# Tuning a helical minibinder against a Turicibacter DUF2383 protein

The binder covered a mostly helical surface of a DUF2383 domain-containing protein from Turicibacter. A strip of leucine, isoleucine and phenylalanine side chains ran along this surface toward a short loop and a cluster of charged residues. The 90-residue minibinder lay against it with two helices.

Target sequence: MENNQEIIKELNKFLKGTKMGVDTFKQYEEKAQTPELKQELNKIISIFKAHEEKTAAAIKKLGGEADDSIGITGELASMFEKIKDIFVDTDQEVLERAIKAVNMGKDQGTKVLQTCKDLKADPFIIDRLTEILNDYETTSKALNKLSK

Starting binder: NEELERVEKEFKRLKAELDAKFDEYIEIFSELVEILEEAEELDEETVEEIIEKLEALAELLKEIIVALKELAIRNALRRRLRREEARRRQ

The predicted pose of the binder on its target:
Amino acid sequence: MENNQEIIKELNKFLKGTKMGVDTFKQYEEKAQTPELKQELNKIISIFKAHEEKTAAAIKKLGGEADDSIGITGELASMFEKIKDIFVDTDQEVLERAIKAVNMGKDQGTKVLQTCKDLKADPFIIDRLTEILNDYETTSKALNKLSK
Amino acid sequence: NEELERVEKEFKRLKAELDAKFDEYIEIFSELVEILEEAEELDEETVEEIIEKLEALAELLKEIIVALKELAIRNALRRRLRREEARRRQ
């Protein structure tokens, strides 16, 4: 009971980060110039939307409420991303930012997974987070392959 | 070519510095939001913590503004050099 409250809190932090990922990658897709890069970024957006759904479902299964927004801190981060996009001119620069963003998401997910393990979360939760992290690794590899 | 490479390397370094300052700003801002959401009463200790965080955010904002001004100037330079390099490759 007590551990589920903390696990729900951690999953909601991750859910907000995942929603930020969707927003950020939509900005990258708008900035990308080639159809090939736009297509790859749209695949990643779809993957992140699936992560959002999986994370929200996990929260609900624990009896929690999934947050519907990125919050005021997330809105500020979105504004900072728009400012940084002023200095992005080429598809290579879009790729560099996308790779960094995926790695940041992977780092956040790794911390959340470890915290949930430390709190002895239901194996269902551990499995979902592990699946999401595997997707992050696959996504990172796909972006690095385009970055040549 | 060497000039473009040097300018691109320096620009990348400055972008990374800006990224780090934005990340730190967001972290402190998030902590401040948590304090304000969780505080039922504003005792002296809580007010001191709020002031400390506001001071840190103000200092970071000054640094961010300096970094943005520097990046804007160098962005114009690197865009010119990229156009010159593209012309040479024809």
């Amino acid at each position: 009971m007590e551990n589920n409250q903390e696990i729900i809190k951690e999953l909601n932090k991750f859910l907000k980060g995942t929603k930020m990922g969707v927003d950020t990658f939509k900005q990258y897709e708008e900035k990308a110039q080639t159809p090939e890069l736009k297509q790859e970024l749209n695949k990643i957006i779809s993957i992140f939307k699936a992560h959002e759904e999986k994370t929200a479902a996990a929260i609900k299964k624990l009896g929690g409420e999934a947050d519907d927004s990125i919050g005021i801190t997330g809105e500020l981060a979105s504004m900072f991303e728009k400012i940084k996009d002023i200095f992005v001119d080429t598809d290579q620069e879009v790729l560099e930012r996308a790779i960094k963003a995926v790695n940041m998401g992977k780092d956040q997910g790794t911390k959340v997974l470890q915290t949930c393990k430390d709190l002895k979360a239901d194996p269902f939760i551990i499995d979902r987070l592990t699946e999401i992290l595997n997707d992050y690794e696959t996504t990172s590899k796909a972006l690095n392959k385009l970055s040549k | 070519n060497e000039e473009l490479e040097r300018v691109e390397k320096e620009f990348k370094r400055l972008k990374a510095e800006l990224d780090a300052k934005f990340d730190e700003y967001i972290e402190i801002f998030s902590e401040l939001v948590e304090i304000l959401e969780e505080a039922e009463e504003l005792d002296e200790e809580t007010v001191e913590e709020i002031i400390e965080k506001l001071e840190a955010l103000a200092e970071l904002l000054k640094e961010i503004i300096v970094a943005l001004k520097e990046l804007a100037i160098r962005n114009a330079l690197r865009r010119r050099l990229r156009r010159e390099e593209a012309r040479r490759r024809q």

All structures and binding effects described here were computed, and experiments would be needed to confirm them. Each candidate carried a pair of binder substitutions and was compared with the template, the best design up to that point. The template changed only where a candidate is said to have replaced it.

## 1. F22E+R78K

In the binder's first helix, F22 lay against target F80 and K84. In the second, R78 hydrogen-bonded to the backbone of target F87 and formed salt bridges with D89 and E93. With F22E+R78K, the predicted grip loosened. E22 kept its neighbors and paired with target K84, while K78 retained only E93. Placing a charge beside the target's F80 ring may have cost more than the new salt bridge returned.

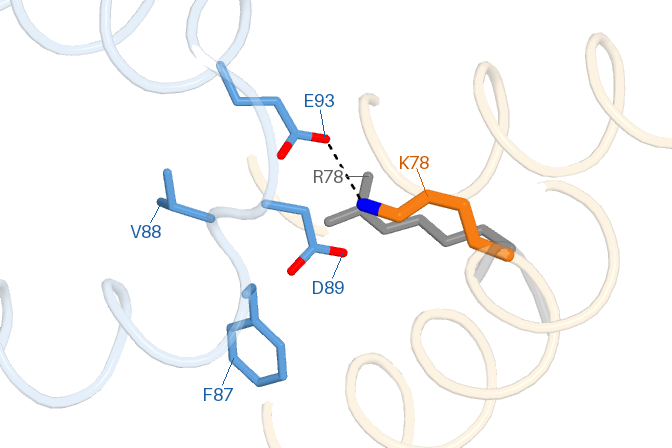
R78K near target F87, D89 and E93, with the old side chain in gray, the new one in orange and target residues in blue. In every panel, a dashed line is a polar contact in that particular model; only those that persist from model to model count as bonds in the text.

## 2. L18Q+D19K

Binder L18 grazed target K84, and its first-helix neighbor D19 formed salt bridges with target K84, R97 and K100. When L18Q+D19K was introduced, predicted binding weakened sharply. The complex could not be modelled reliably, but repulsion was a plausible cause, since K19 would face a positive cluster.

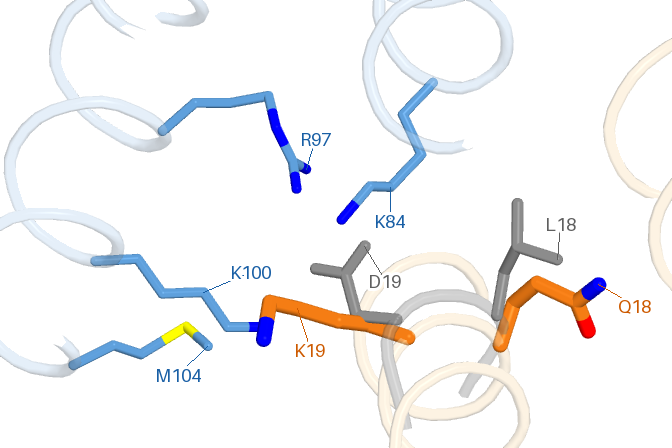
L18Q+D19K laid onto the earlier design's pose, near target K84, R97, K100 and M104.

## 3. L68F+N75W

On the second helix, binder L68 touched target I83 and F87, and N75 also touched F87. The computed effect of L68F+N75W on binding was about neutral. Both rings kept those contacts, and W75 added a hydrogen bond to target D89. Binder D19 lost target R97, however, and binder R79 lost its hydrogen bond to the target's I86 backbone, so gains and losses may have cancelled.

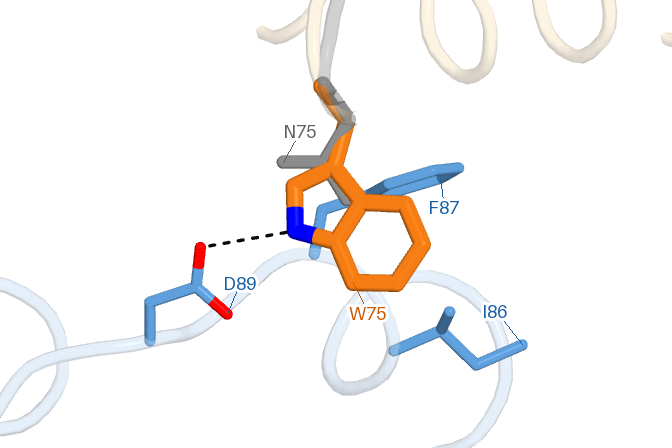
N75W beside target I86, F87 and D89.

## 4. Y25R+R82L

Binder Y25 rested on target L76 and F80, while R82, late in the second helix, paired with target E93. For predicted binding, Y25R+R82L was severely detrimental. No dependable pose emerged. Arginine would suit the nonpolar strip poorly and leucine could not form a salt bridge, so either might have contributed.

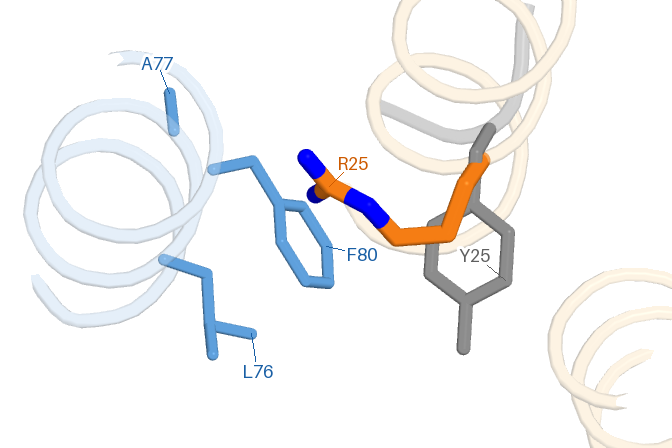
Y25R beside target L76, A77 and F80.

## 5. S30P+R79A

Binder S30 brushed target T73. Binder R79 hydrogen-bonded to the backbone of target I86 and paired with D89. S30P+R79A greatly loosened the modelled grip. P30 touched target T73, but A79 had no lasting contact. Proline probably strained the first helix, while alanine gave up an anchor at the target's loop.

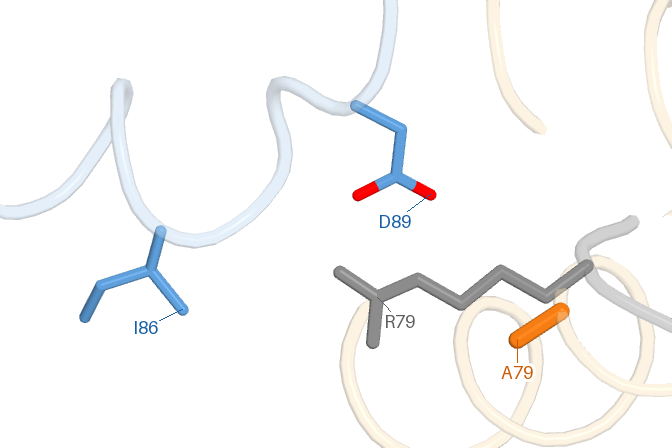
R79A near target I86 and D89.

## 6. A16D+L71Q

Binder A16, in the first helix, had no regular partner, and L71, in the second, lay against target F87. Once A16D+L71Q was introduced, predicted binding improved, and this candidate became the template. Q71 still touched target F87, D16 made no lasting contact, and binder D19 lost its salt bridge to target K84. These contacts did not explain the gain, although extra negative charge might have suited the target's basic cluster.

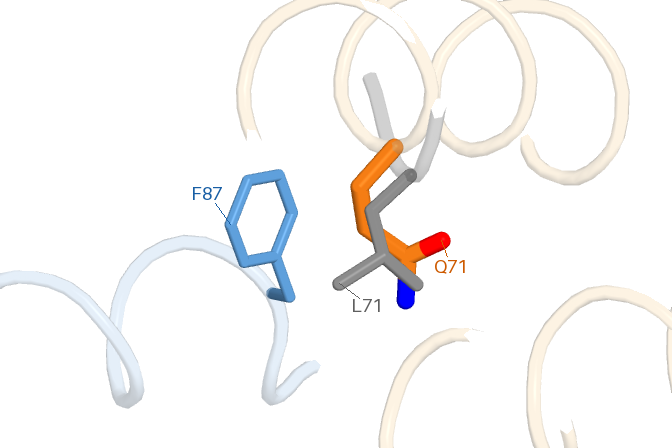
L71Q beside target F87.

## 7. I26V+A76P

Binder I26 sat against target L76, A77 and F80, whereas binder A76, in the second helix, had no consistent contact. The predicted effect of I26V+A76P was unfavorable. The shorter V26 lost target L76, and binder L68 lost target F87. P76 made no lasting contact either, but may have distorted its helix.

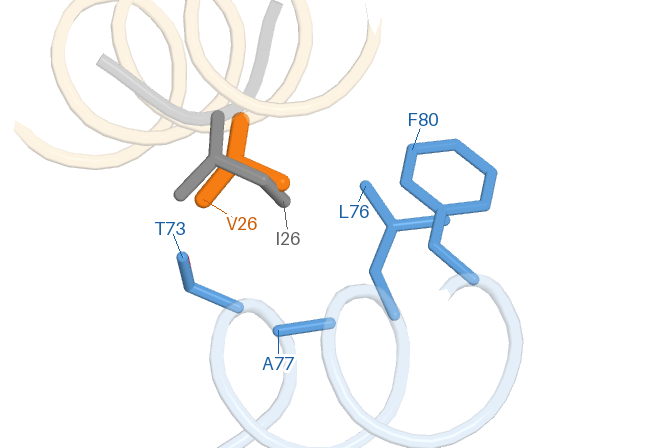
I26V among target T73, L76, A77 and F80.

## 8. I26G+Q71L

Binder I26 filled the space by target L76, A77 and F80, and Q71 touched target F87. In the predictions, I26G+Q71L was highly detrimental to binding. The restored L71 kept its contact, but G26 lost hold of the strip. Glycine likely left a gap and made the helix less stable, although the reversal at 71 may also have mattered.

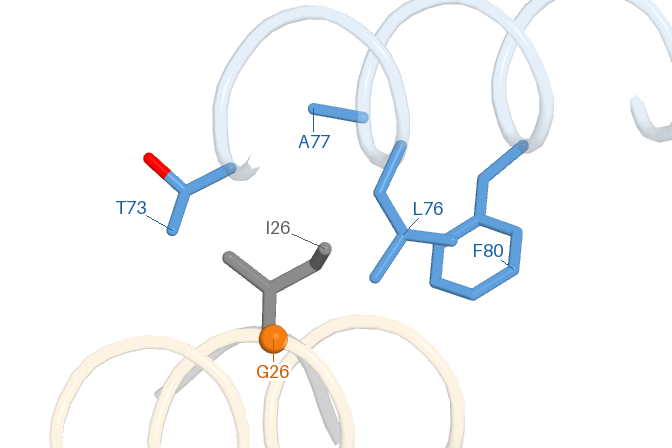
I26G among target T73, L76, A77 and F80.

## 9. Y25W+R78Q

Binder Y25 covered target L76 and F80, and R78 engaged the target's F87 backbone, D89 and E93. Altering the binder by Y25W+R78Q loosened its predicted grip drastically. Its placement was too uncertain to read contacts. Tryptophan may have been too bulky for the site, but its effect could not be separated from that of the lost charge at 78.

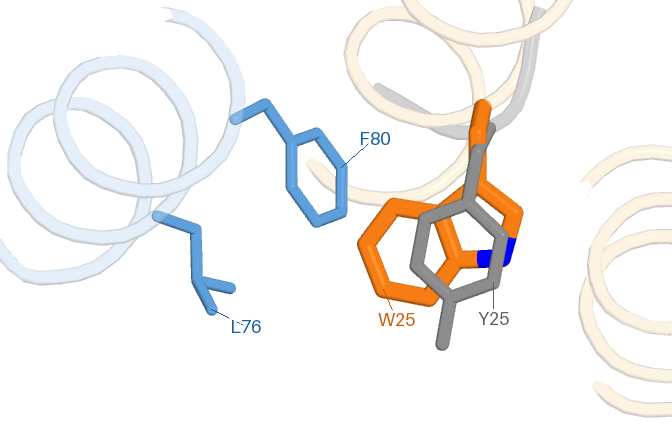
Y25W beside target L76 and F80.

## 10. F29I+R79T

Binder F29 spanned target I72, T73 and L76 near one end of the strip, while R79 held target I86 and D89 at the other. With F29I+R79T in place, predicted binding fell steeply. I29 reached only target T73, T79 had no lasting partner, and binder R78 lost target D89. Both replacements were apparently too short to do the same work.

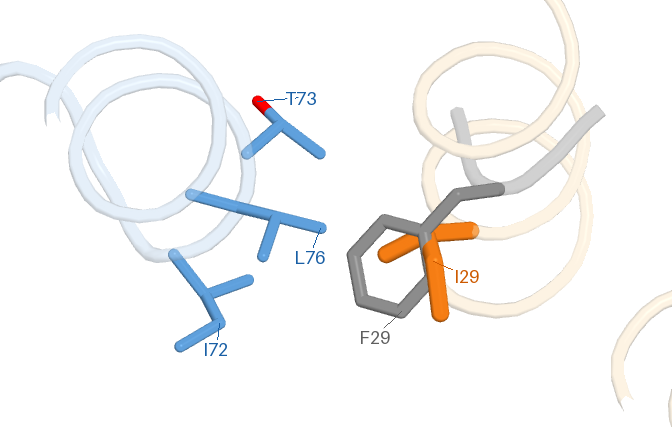
F29I near target I72, T73 and L76.

## 11. F22K+R79K

Binder F22 contacted target F80 and K84, and R79 bonded to target I86 and D89. The computed effect of F22K+R79K was strongly unfavorable, and no trustworthy complex was obtained. K22 would put a positive charge beside target K84 and a nonpolar ring. K79 preserved the charge but lacked arginine's broad hydrogen-bonding group, which may have added to the loss.

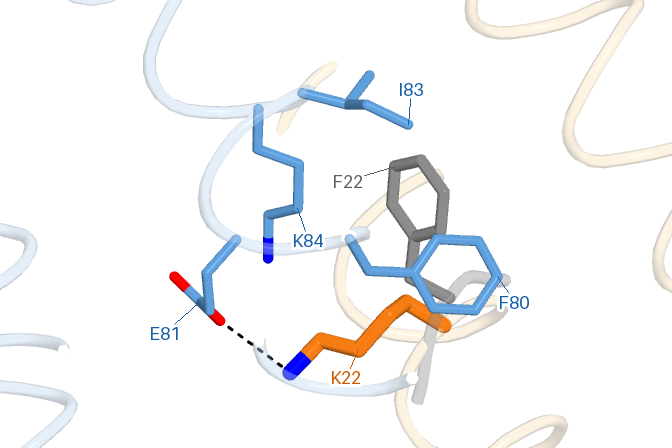
F22K near target F80, E81, I83 and K84.

## 12. D19W+F29L

In this template, binder D19 paired with target R97 and K100, and F29 touched target I72, T73 and L76. D19W+F29L was predicted to be very detrimental to binding. W19 leaned on target K84 and R97 but could not neutralize them. L29, like isoleucine before it, reached only target T73, suggesting that hydrophobicity without the ring's reach was insufficient.

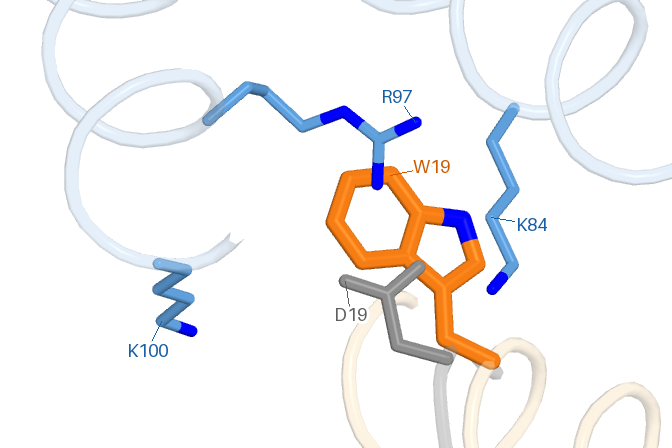
D19W near target K84, R97 and K100.

## 13. Y25H+S30V

Binder Y25 lay on target L76 and F80, and S30 only skimmed target T73. The Y25H+S30V change loosened the predicted grip. Binder V30 and V33 both gained contact with target T73, while H25 kept F80 and lost L76. The smaller, more polar ring probably covered the strip less well, outweighing the additions at its edge.

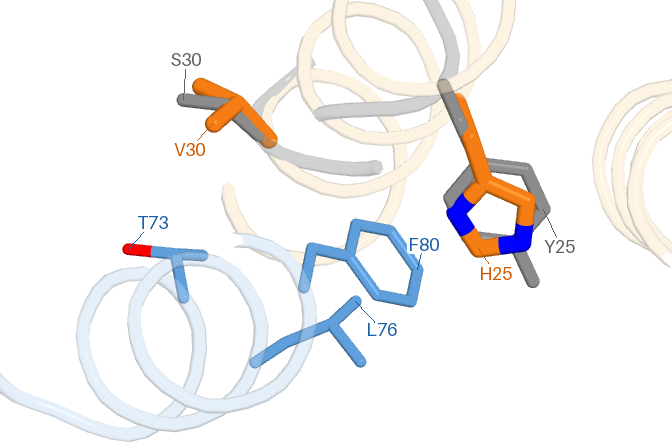
Y25H+S30V near target T73, L76 and F80.

## 14. K15M+F22M

Binder K15, in the first helix, sat close to the like-charged target R97, and F22 touched target F80 and K84. Introducing K15M+F22M strengthened predicted binding, and this candidate became the template. M15 settled against target K84 and F87, and M22 kept the old contacts. Binder L18 also reached target F87, and D19 regained target K84. Trading repulsion for nonpolar contact was a likely reason, though neither substitution was tested alone.

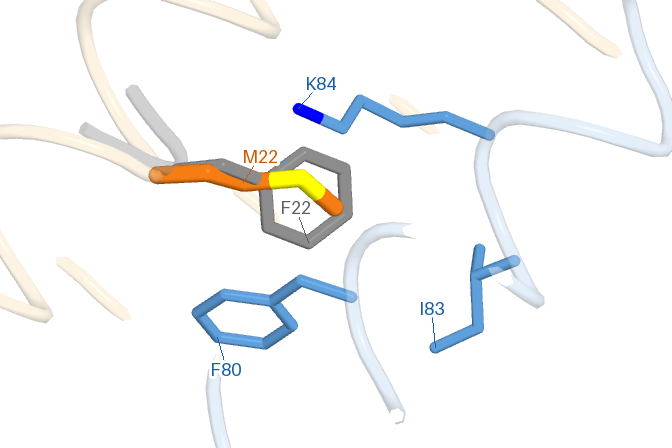
F22M beside target F80, I83 and K84.

## 15. S30G+N75L

Binder S30 lightly touched target T73, and N75 lay against target F87. The predicted effect of S30G+N75L was roughly neutral. Both new residues kept those contacts, although a few others disappeared, including the hydrogen bond from binder R79 to target I86. Positions 30 and 75 seemed fairly tolerant.

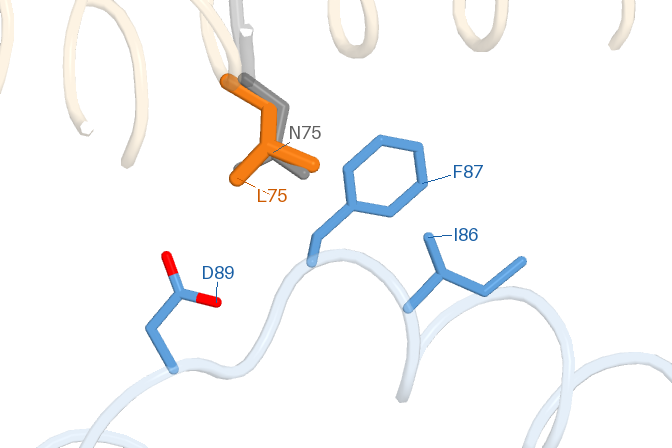
N75L beside target I86, F87 and D89.

## 16. D23S+E38Y

Binder D23 grazed target M104, and E38, far along the first helix, formed a salt bridge with target K9. As far as modelled binding went, D23S+E38Y was essentially neutral. Neither new residue held a lasting contact. The lost salt bridge was peripheral and probably exposed to water, where such pairs often contribute little.

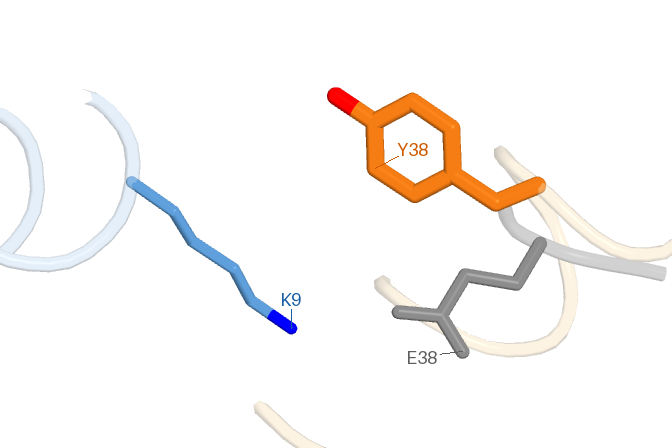
E38Y near target K9.

## 17. M22G+I26L

Binder M22 touched target F80 and K84, and I26, one turn away, touched target L76, A77 and F80. With M22G+I26L, the computed grip loosened. L26 kept the same partners, but G22 made only glancing contact with target F80. The missing side chain at 22 was the likelier cause.

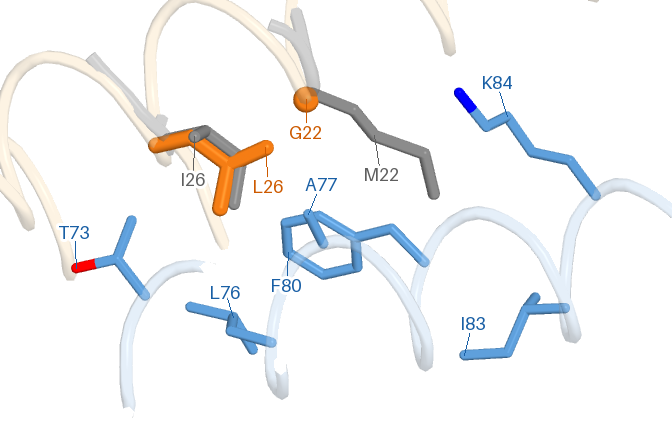
M22G+I26L near target L76, A77, F80 and K84.

## 18. I26L+R78Q

Binder I26 rested on target L76, A77 and F80, and R78 bonded to the target's F87 backbone, D89 and E93. When I26L+R78Q was introduced, predicted binding improved, and this candidate became the template. L26 preserved its contacts, while Q78 only hydrogen-bonded to target E93. Binder F11 shifted from target F87 to V88, E93 and R97, and binder E8 no longer sat near the like-charged target E93. This repacking may have produced the gain. Each substitution had appeared earlier in a poorer candidate, which cast suspicion on the former partners, M22G and Y25W.

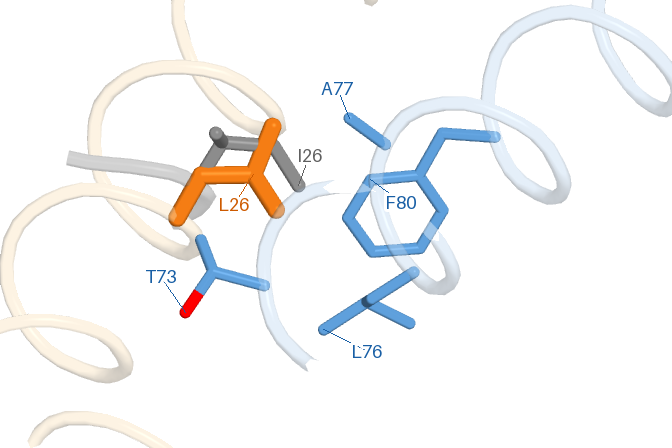
I26L among target T73, L76, A77 and F80.

## What the predictions favored on this target

The best design overall was candidate 18, which carried K15M, A16D, F22M, I26L, L71Q and R78Q. It had a confidently modelled interface and was predicted to bind far better than the starting binder.

Final binder: NEELERVEKEFKRLMDELDAKMDEYLEIFSELVEILEEAEELDEETVEEIIEKLEALAELLKEIIVALKEQAIRNALQRRLRREEARRRQ

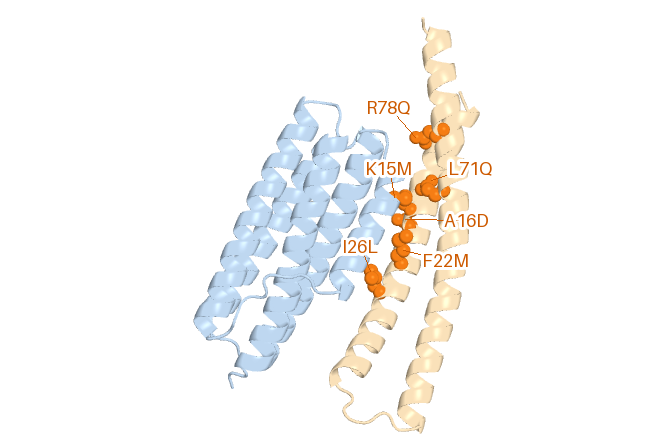
The final complex, with the target in pale blue, the binder in pale orange and side chains that differ from the start as orange spheres.

Along the target's nonpolar strip, from I72 to F80, the predictions favored a continuous row of well-fitted binder side chains: methionine at 22, tyrosine at 25, leucine at 26 and phenylalanine at 29. Target F87 was covered by binder L68, Q71, A72 and N75, where more variety was tolerated.

Facing the basic cluster of target K84, R97 and K100, they favored aspartate at binder position 19 and uncharged methionine at 15. Binder D16 also paired with target K100 in the final model. At the target's loop, they favored arginine at binder position 79, reaching I86 and D89, while neutral glutamine sufficed at 78.

Since substitutions always came in pairs, the warnings attached to single positions remained inferences. The predictions argued against charges at binder positions 22 and 25, losing the negative charge at 19, shrinking the side chains at 26 or 29, replacing Y25 or R79, and putting proline in either helix.